# A nanobody against a protein-tyrosine-phosphatase, edit by edit

A phenylalanine on one helix of this protein-tyrosine-phosphatase offered a binder a broad aromatic face to lean against. From there the site ran across a loop of mostly small or hydrophobic residues to a tyrosine-bearing strand and an acidic stretch of helix.

Target sequence: MYQNILIVCVGNICRSPTAEQLLRKRLPKLNIYSAGLYVPAPRDADFQAIKTALKHGVIIAGHVARQLTKDMCREADLILVMEPSQIDSVAEIAPSSRSKTMLFAQWNAKKSIPDPYMQSEEFFELVYQHLEEAAELWSNKLSNQTAG

Starting nanobody: EVQLVESGGGLVQPGGSLRLSCAASGRTSSIRFQAWYRQAPGKGRELVAGILKDGWLLYADSVKGRFTISRDNAKNTLYLQMNSLRPEDTAVYYCVAVAIEPGPTPIRSGYRVEYWGQGTLVTVSS

The predicted pose of the binder on its target:
């Protein structure tokens, strides 16, 4: 059923590039992408996010942040956001996409995954653990489907 | 499409040095990140060192101060200078390039692709 999964955060530099790689590793037959709600210019992922992911064996280096568009939302089968308010933000860009927009931590008590940008190395590690936990739970849910 | 060919592996005594090379060819202008990974027998692949397009360097804690990553852009070649080698550095070393490739649809307008070489064996043993 789900083939194209689009993971969204604000800047597409800390949370969604990490979530993208974590979920792609677990679901290699699906197409996993990311974008940001507000990306004024293309840029690399945040360097602390890169370092934190690398400590866990995950490469997000090489990522280029990109602005979420209505057409990306239409193409996605499932849109995953970090915080409940971002469901509304996606719907402002693409109103028809609300029904396919869910939390990345949907299966972990619908927790918000906070933005670690410009925070401590310890906080980046905490956010990484939340992202990894959420990716694992999503992989369990999605592994039971027949890929399209 | 990027092709990566590693060289420079071999047998070396503890405390010795080796220099690995990775020649890149094809559409190398799309490369955003280049790295060395290694895989010891019975273990998963792990990062050794990496270099971003803008020159920022990444090193695994286990190799800091002993290994130096560098890049010759004119030759499209990535290097790993390995000094003070230890038996635990024994592994197959892989060259990795991460690129952004164009795609045909909005969601695929620029997507991340990993290219891997075939690997070069480094053995550190008496």

All structures and binding outcomes here were computed, and none was measured. Residues are numbered sequentially along each chain, without an antibody numbering scheme.

In the starting model, the nanobody's CDR2 lay against the target helix carrying Phe47 and Leu54. CDR1 met the target loop from Ile59 to Val64, and the long CDR3 reached across to the target's Tyr33 and Glu75. Each design was made from the incumbent, the best design so far, and compared with it.

## 1. Leu58Trp

Leu58Trp, in CDR2, made predicted binding stronger, and this design became the incumbent. The leucine had touched the target's Phe47, Ile50, Lys51 and Leu54, whereas the tryptophan kept only Leu54. The gains came elsewhere: binder Trp56 extended its contacts to the target's Lys51 and Leu54, and binder Arg32 formed a hydrogen bond to the backbone of target Gly62. The large ring may have helped mainly by positioning other residues.

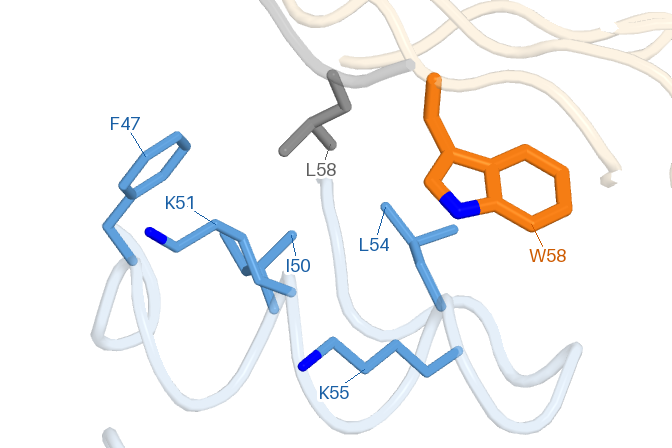
Leu58Trp beside target Phe47, Ile50, Lys51 and Leu54, with the old side chain gray, the new one orange and target residues blue. Dashes in these pictures mark polar contacts in a single prediction; a bond that most other predictions lack is treated as absent in the text.

## 2. Arg112Thr

Arg112Thr, in CDR3, was predicted to be tolerated, with essentially no change, so the incumbent stayed. The arginine had made hydrogen bonds to the target's Gln21 and Ile59 backbone, but sat near the positive charge of target Arg24. Threonine only grazed this surface. Lost hydrogen bonds and relieved repulsion may have roughly cancelled.

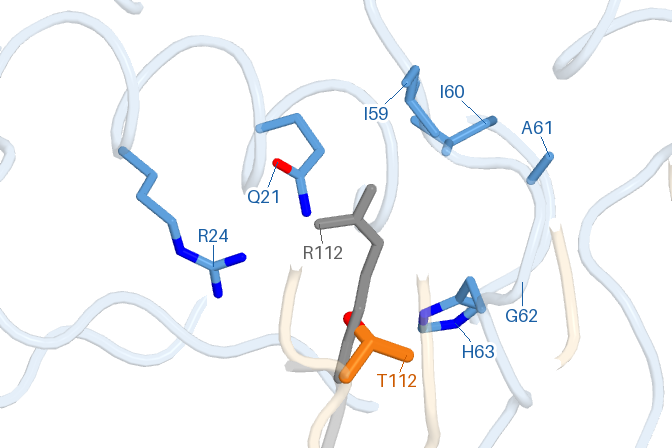
Arg112Thr near target Gln21, Arg24, Ile59 and His63.

## 3. Ile107Val

With Ile107Val in CDR3, the nanobody was predicted to bind worse. Valine kept the backbone hydrogen bonds to the target's Arg66 and Glu75 and still rested against its Tyr33. It picked up target Met72 but lost Leu6 and Ala76, which suggests that isoleucine's extra carbon filled the hydrophobic space between strand and helix better.

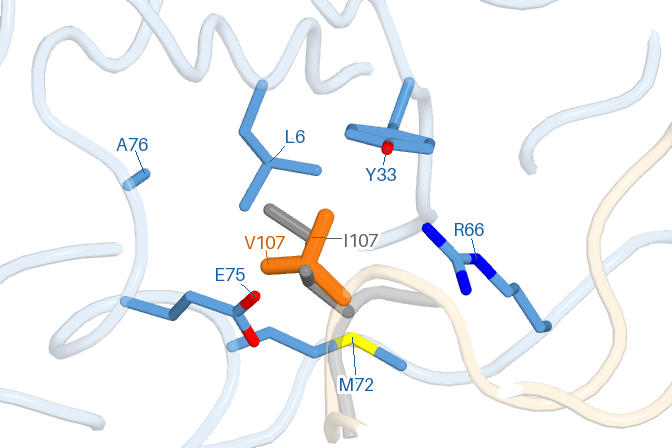
Ile107Val among target Leu6, Tyr33, Met72, Glu75 and Ala76.

## 4. Trp58Ile

Trp58Ile weakened predicted binding. Isoleucine still touched target Leu54, but binder Trp56 lost that residue, and binder Arg32 lost its hydrogen bond to target Gly62. Both contacts had also been absent with leucine at position 58, supporting the idea that tryptophan's bulk arranged the surrounding interface in a way the smaller aliphatic chains did not.

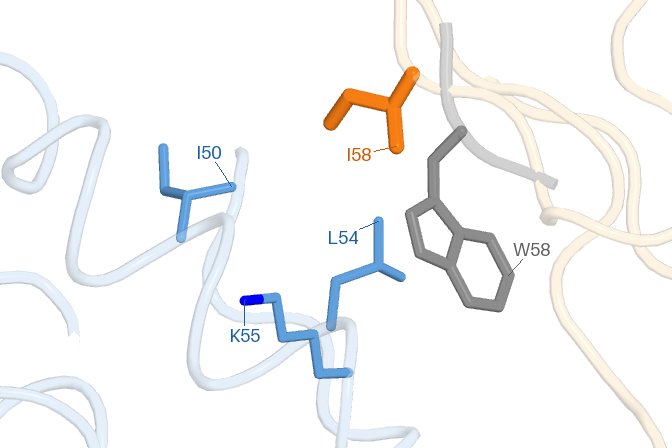
Trp58Ile beside target Ile50, Leu54 and Lys55.

## 5. Phe33Trp and Ile107Tyr

Together, Phe33Trp in CDR1 and Ile107Tyr in CDR3 were predicted to be severely damaging. The phenylalanine had rested on the target's Ile59 and Ala61, and the isoleucine had reached its Leu6 and Ala76. The variant could not be placed reliably, leaving no new contacts to read. Either larger ring might have crowded its site.

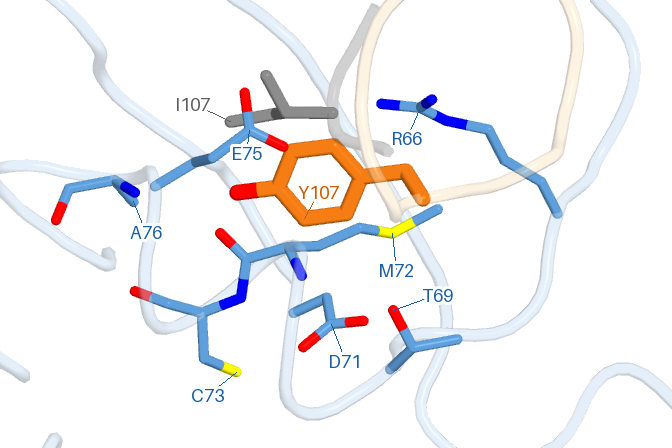
Ile107Tyr, with the variant laid onto the earlier design's pose, near target Arg66, Met72, Glu75 and Ala76.

## 6. Gly110Leu and Tyr111Ser

Predicted binding was weaker with Gly110Leu and Tyr111Ser in CDR3. Leucine reached target Val64, where glycine had only brushed target Arg66, but serine gave up the aromatic contact with target Tyr33. Binder Arg32 also lost its contact with Val64 and its hydrogen bond to Gly62 on the target. The missing ring, the disturbed arginine or both could account for the result.

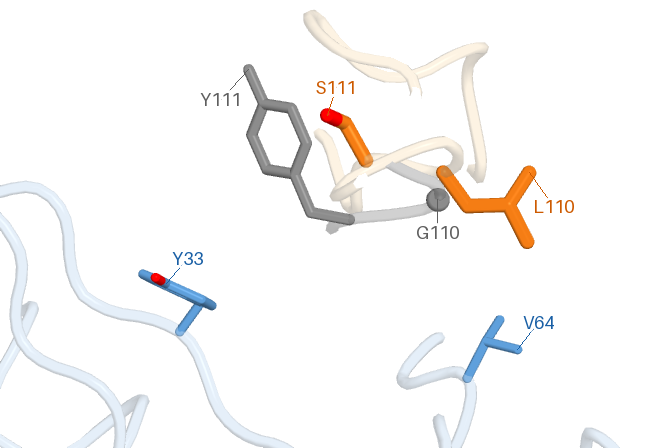
Gly110Leu and Tyr111Ser with target Tyr33 and Val64.

## 7. Phe33Tyr and Trp56Glu

The design carrying Phe33Tyr and Trp56Glu was predicted to bind far worse. Tyrosine kept the contacts with the target's Ile59 and Ala61. In CDR2, glutamate retained target Phe47 but lost Lys51 and Leu54. A small, charged side chain was probably a poor cover for this largely hydrophobic helix face, although the new hydroxyl at binder position 33 may also have carried a cost.

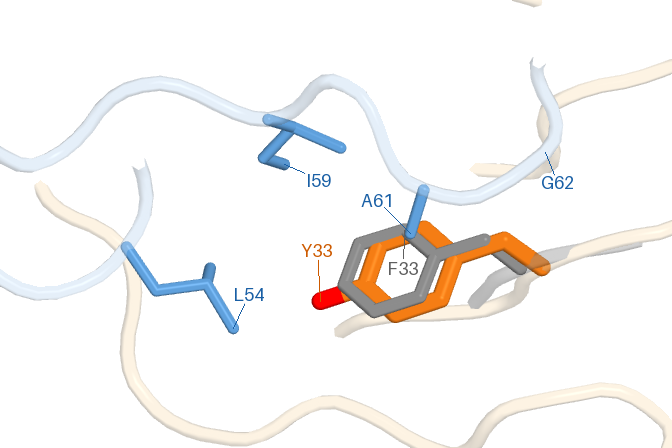
Phe33Tyr near target Leu54, Ile59, Ala61 and Gly62.

## 8. Val98Leu and Ile107Asp

Val98Leu with Ile107Asp, both in CDR3, gave weaker predicted binding. The nanobody shifted on the target, and the leucine met target Ile59 where valine had met Gly62. Aspartate held none of the isoleucine's contacts. A carboxylate would be expected to suit neither that hydrophobic patch nor the nearby target Glu75, though the two edits were not separated.

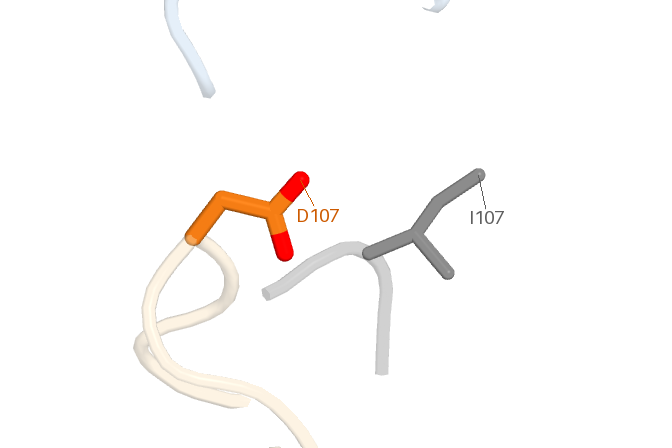
Ile107Asp, with the old binder laid onto the new pose and no target residue close enough to be drawn.

## 9. Arg108Gln and Gly110Asn

Arg108Gln with Gly110Asn, both in CDR3, was predicted to be advantageous, and the pair entered the incumbent. Glutamine lay against target Tyr33 as arginine had, and asparagine, like glycine, scarcely reached target Arg66. Elsewhere, the binder's framework Leu47 gained target Gly57, and binder Pro106 gained target Glu75. The contacts at the edited positions did not explain the improvement.

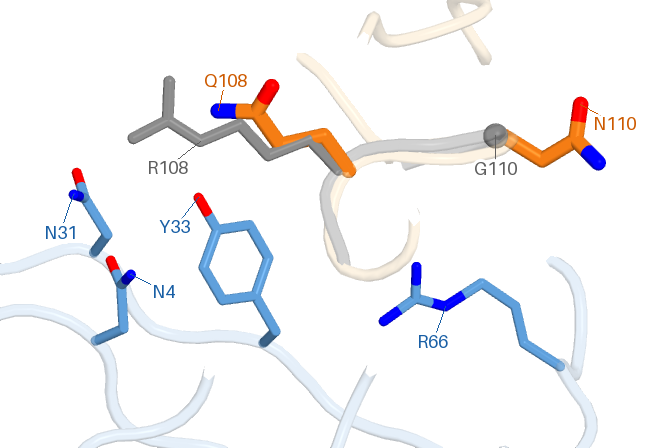
Arg108Gln and Gly110Asn near target Asn4, Asn31, Tyr33 and Arg66.

## 10. Pro102Ile, Asn110Gly and Arg112Thr

Pro102Ile, Asn110Gly and Arg112Thr strengthened predicted binding, and all three CDR3 edits were carried forward. Position 102 made no lasting contact before or after, and the restored glycine stayed marginal. Threonine lost the arginine's hydrogen bond to target Ile59, but kept one to Gln21 and still touched His63. Its backbone also hydrogen-bonded to target Arg24, where two positive charges had previously been close. Binder Ser109 now bonded to target Arg66 through its side chain instead of its backbone.

Relief of repulsion is a plausible contributor, but Arg112Thr alone had been neutral in design 2, so the credit belongs to the combination.

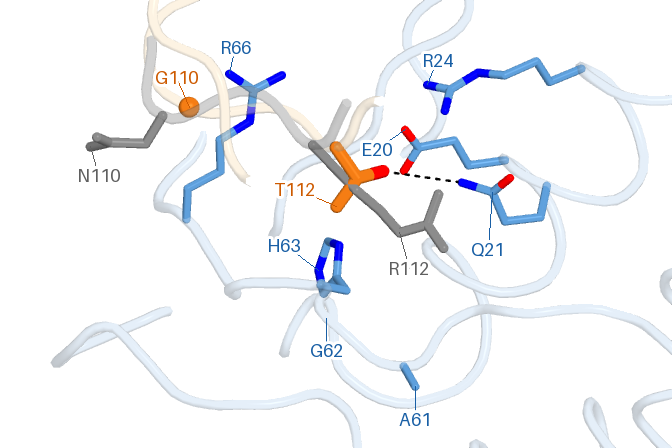
Arg112Thr and Asn110Gly near target Gln21, Arg24, His63 and Arg66.

## 11. Phe33Leu, Gln108Tyr and Glu114Tyr

Predicted binding was far weaker with Phe33Leu, Gln108Tyr and Glu114Tyr. In the incumbent, the phenylalanine covered target Ile59 and Ala61, the glutamine hydrogen-bonded to target Tyr33, and the CDR3 glutamate sat at the fringe of the interface. No trustworthy complex emerged for the variant. Losing the ring or the hydrogen bond could have mattered, but no single edit can be blamed.

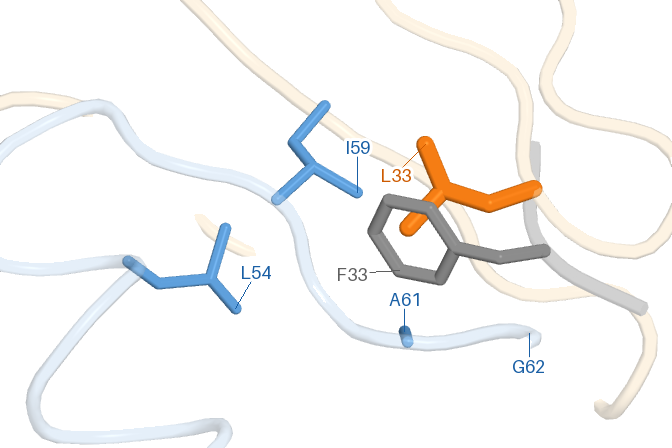
Phe33Leu near target Leu54, Ile59, Ala61 and Gly62.

## 12. Arg32Leu, Trp58Phe and Pro106Gly

Arg32Leu, Trp58Phe and Pro106Gly, one in each CDR, were predicted to be highly damaging as a set. The variant's placement was uncertain, so only the old contacts offer clues. Leucine could not replace the arginine's salt bridge to target Asp44, phenylalanine offered less bulk beside target Leu54, and glycine may have loosened the loop where proline had touched target Asp71.

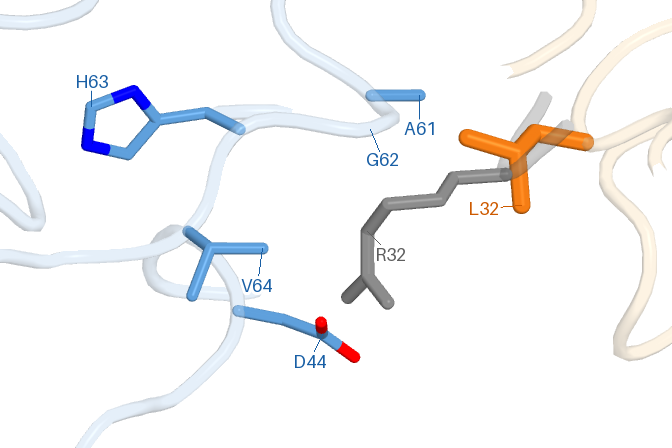
Arg32Leu near target Asp44, Gly62 and Val64.

## 13. Phe33Tyr and Ser109Trp

With Phe33Tyr and Ser109Trp, the nanobody was predicted to bind worse. Tyrosine again kept target Ile59 and Ala61. Tryptophan held target Arg66 through a backbone hydrogen bond in place of serine's side-chain bond, and binder Thr112 lost its bonds to the target's Gln21 and Arg24. The bulky ring may have displaced this stretch of CDR3, although a cost from the tyrosine cannot be excluded.

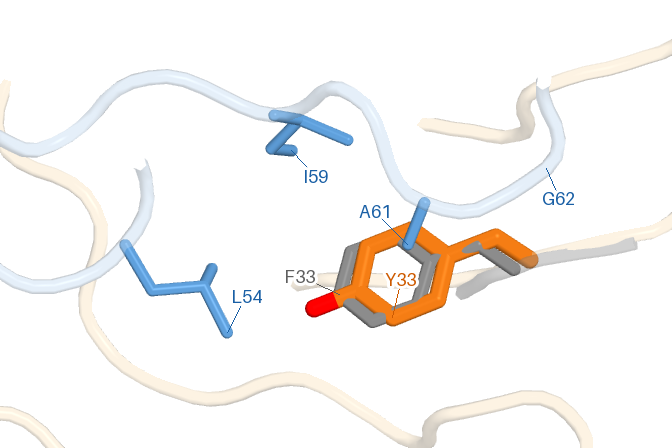
Phe33Tyr with target Leu54, Ile59, Ala61 and Gly62.

## 14. Trp56Ile

Trp56Ile on its own was predicted to be damaging. Tryptophan had spanned the target's Phe47, Lys51 and Leu54, whereas isoleucine, like the earlier glutamate, reached only Phe47. Hydrophobic character alone therefore seemed insufficient, and covering successive turns of this helix probably took the breadth of the indole ring.

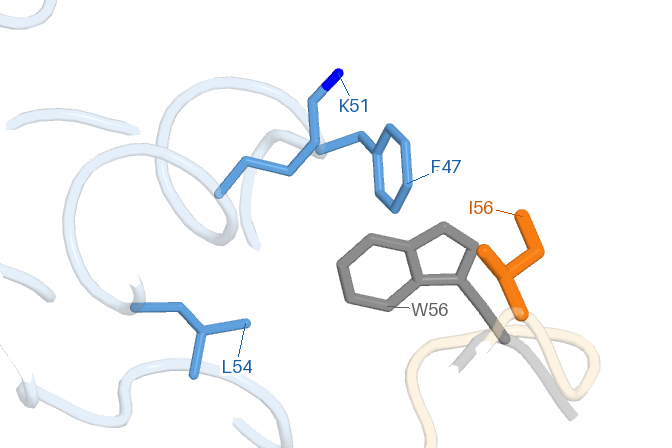
Trp56Ile beside target Phe47, Lys51 and Leu54.

## 15. Val98Ile and Ile100Thr

Val98Ile and Ile100Thr, in CDR3, made predicted binding far weaker. The new isoleucine settled against target Ile59 and Gly62, which valine had only skimmed, but threonine largely let go of target Val64. Further along the loop, binder Ser109 and Thr112 lost their hydrogen bonds to the target. Added bulk at one position or lost hydrophobic contact at the other may have unseated the loop.

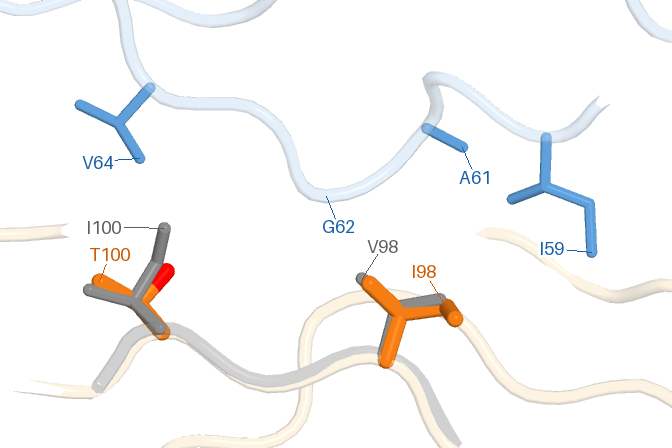
Val98Ile and Ile100Thr near target Ile59, Ala61, Gly62 and Val64.

## 16. Arg32Thr, Pro106Gly and Ile107Leu

The design with Arg32Thr, Pro106Gly and Ile107Leu was predicted to bind far worse. It gave no dependable arrangement on the target. Threonine lacked the charge to pair with target Asp44, glycine removed the proline ring that had met target Asp71, and leucine's different branching may have fitted less well between target Leu6 and Ala76. Their separate contributions remained unknown.

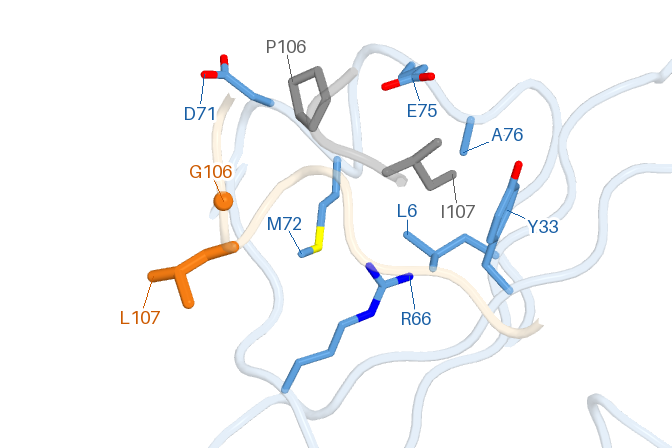
Ile107Leu and Pro106Gly, with the variant laid onto the earlier design's pose, near target Leu6, Tyr33, Asp71 and Glu75.

## The best design and what the target wants

Design 10 ranked highest in the series and was predicted to bind far better than the start, with a confidently modelled interface. It differed from the start by Leu58Trp, Pro102Ile, Arg108Gln and Arg112Thr.

Final sequence: EVQLVESGGGLVQPGGSLRLSCAASGRTSSIRFQAWYRQAPGKGRELVAGILKDGWLWYADSVKGRFTISRDNAKNTLYLQMNSLRPEDTAVYYCVAVAIEIGPTPIQSGYTVEYWGQGTLVTVSS

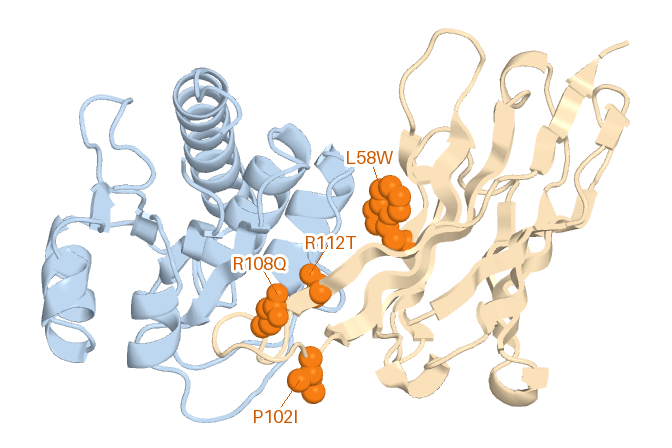
The whole final complex, with the target pale blue, the binder pale orange and side chains that differ from the start as orange spheres.

The clearest preferences came from single edits. At the target's Phe47 helix, the predictions favored tryptophan at binder positions 56 and 58, one spanning the helix face and the other apparently supporting it. At binder position 107 they favored isoleucine, reaching target Leu6 and Ala76 while backbone hydrogen bonds tied it to Arg66 and Glu75.

The remaining preferences rested on combined edits and are less certain. Around the central target loop, the predictions favored a binder with Arg32 to pair with target Asp44, Phe33 over target Ile59 and Ala61, and hydrophobic Ile100 against target Val64. Further along CDR3, they favored aromatic Tyr111 against target Tyr33, with uncharged hydrogen-bonding side chains at binder positions 108, 109 and 112.

The predictions argued against shrinking either CDR2 tryptophan or shortening binder Ile107. More tentatively, they disfavored a charge or large ring at that position, any tested replacement of binder Phe33, and removing binder Arg32 together with Pro106.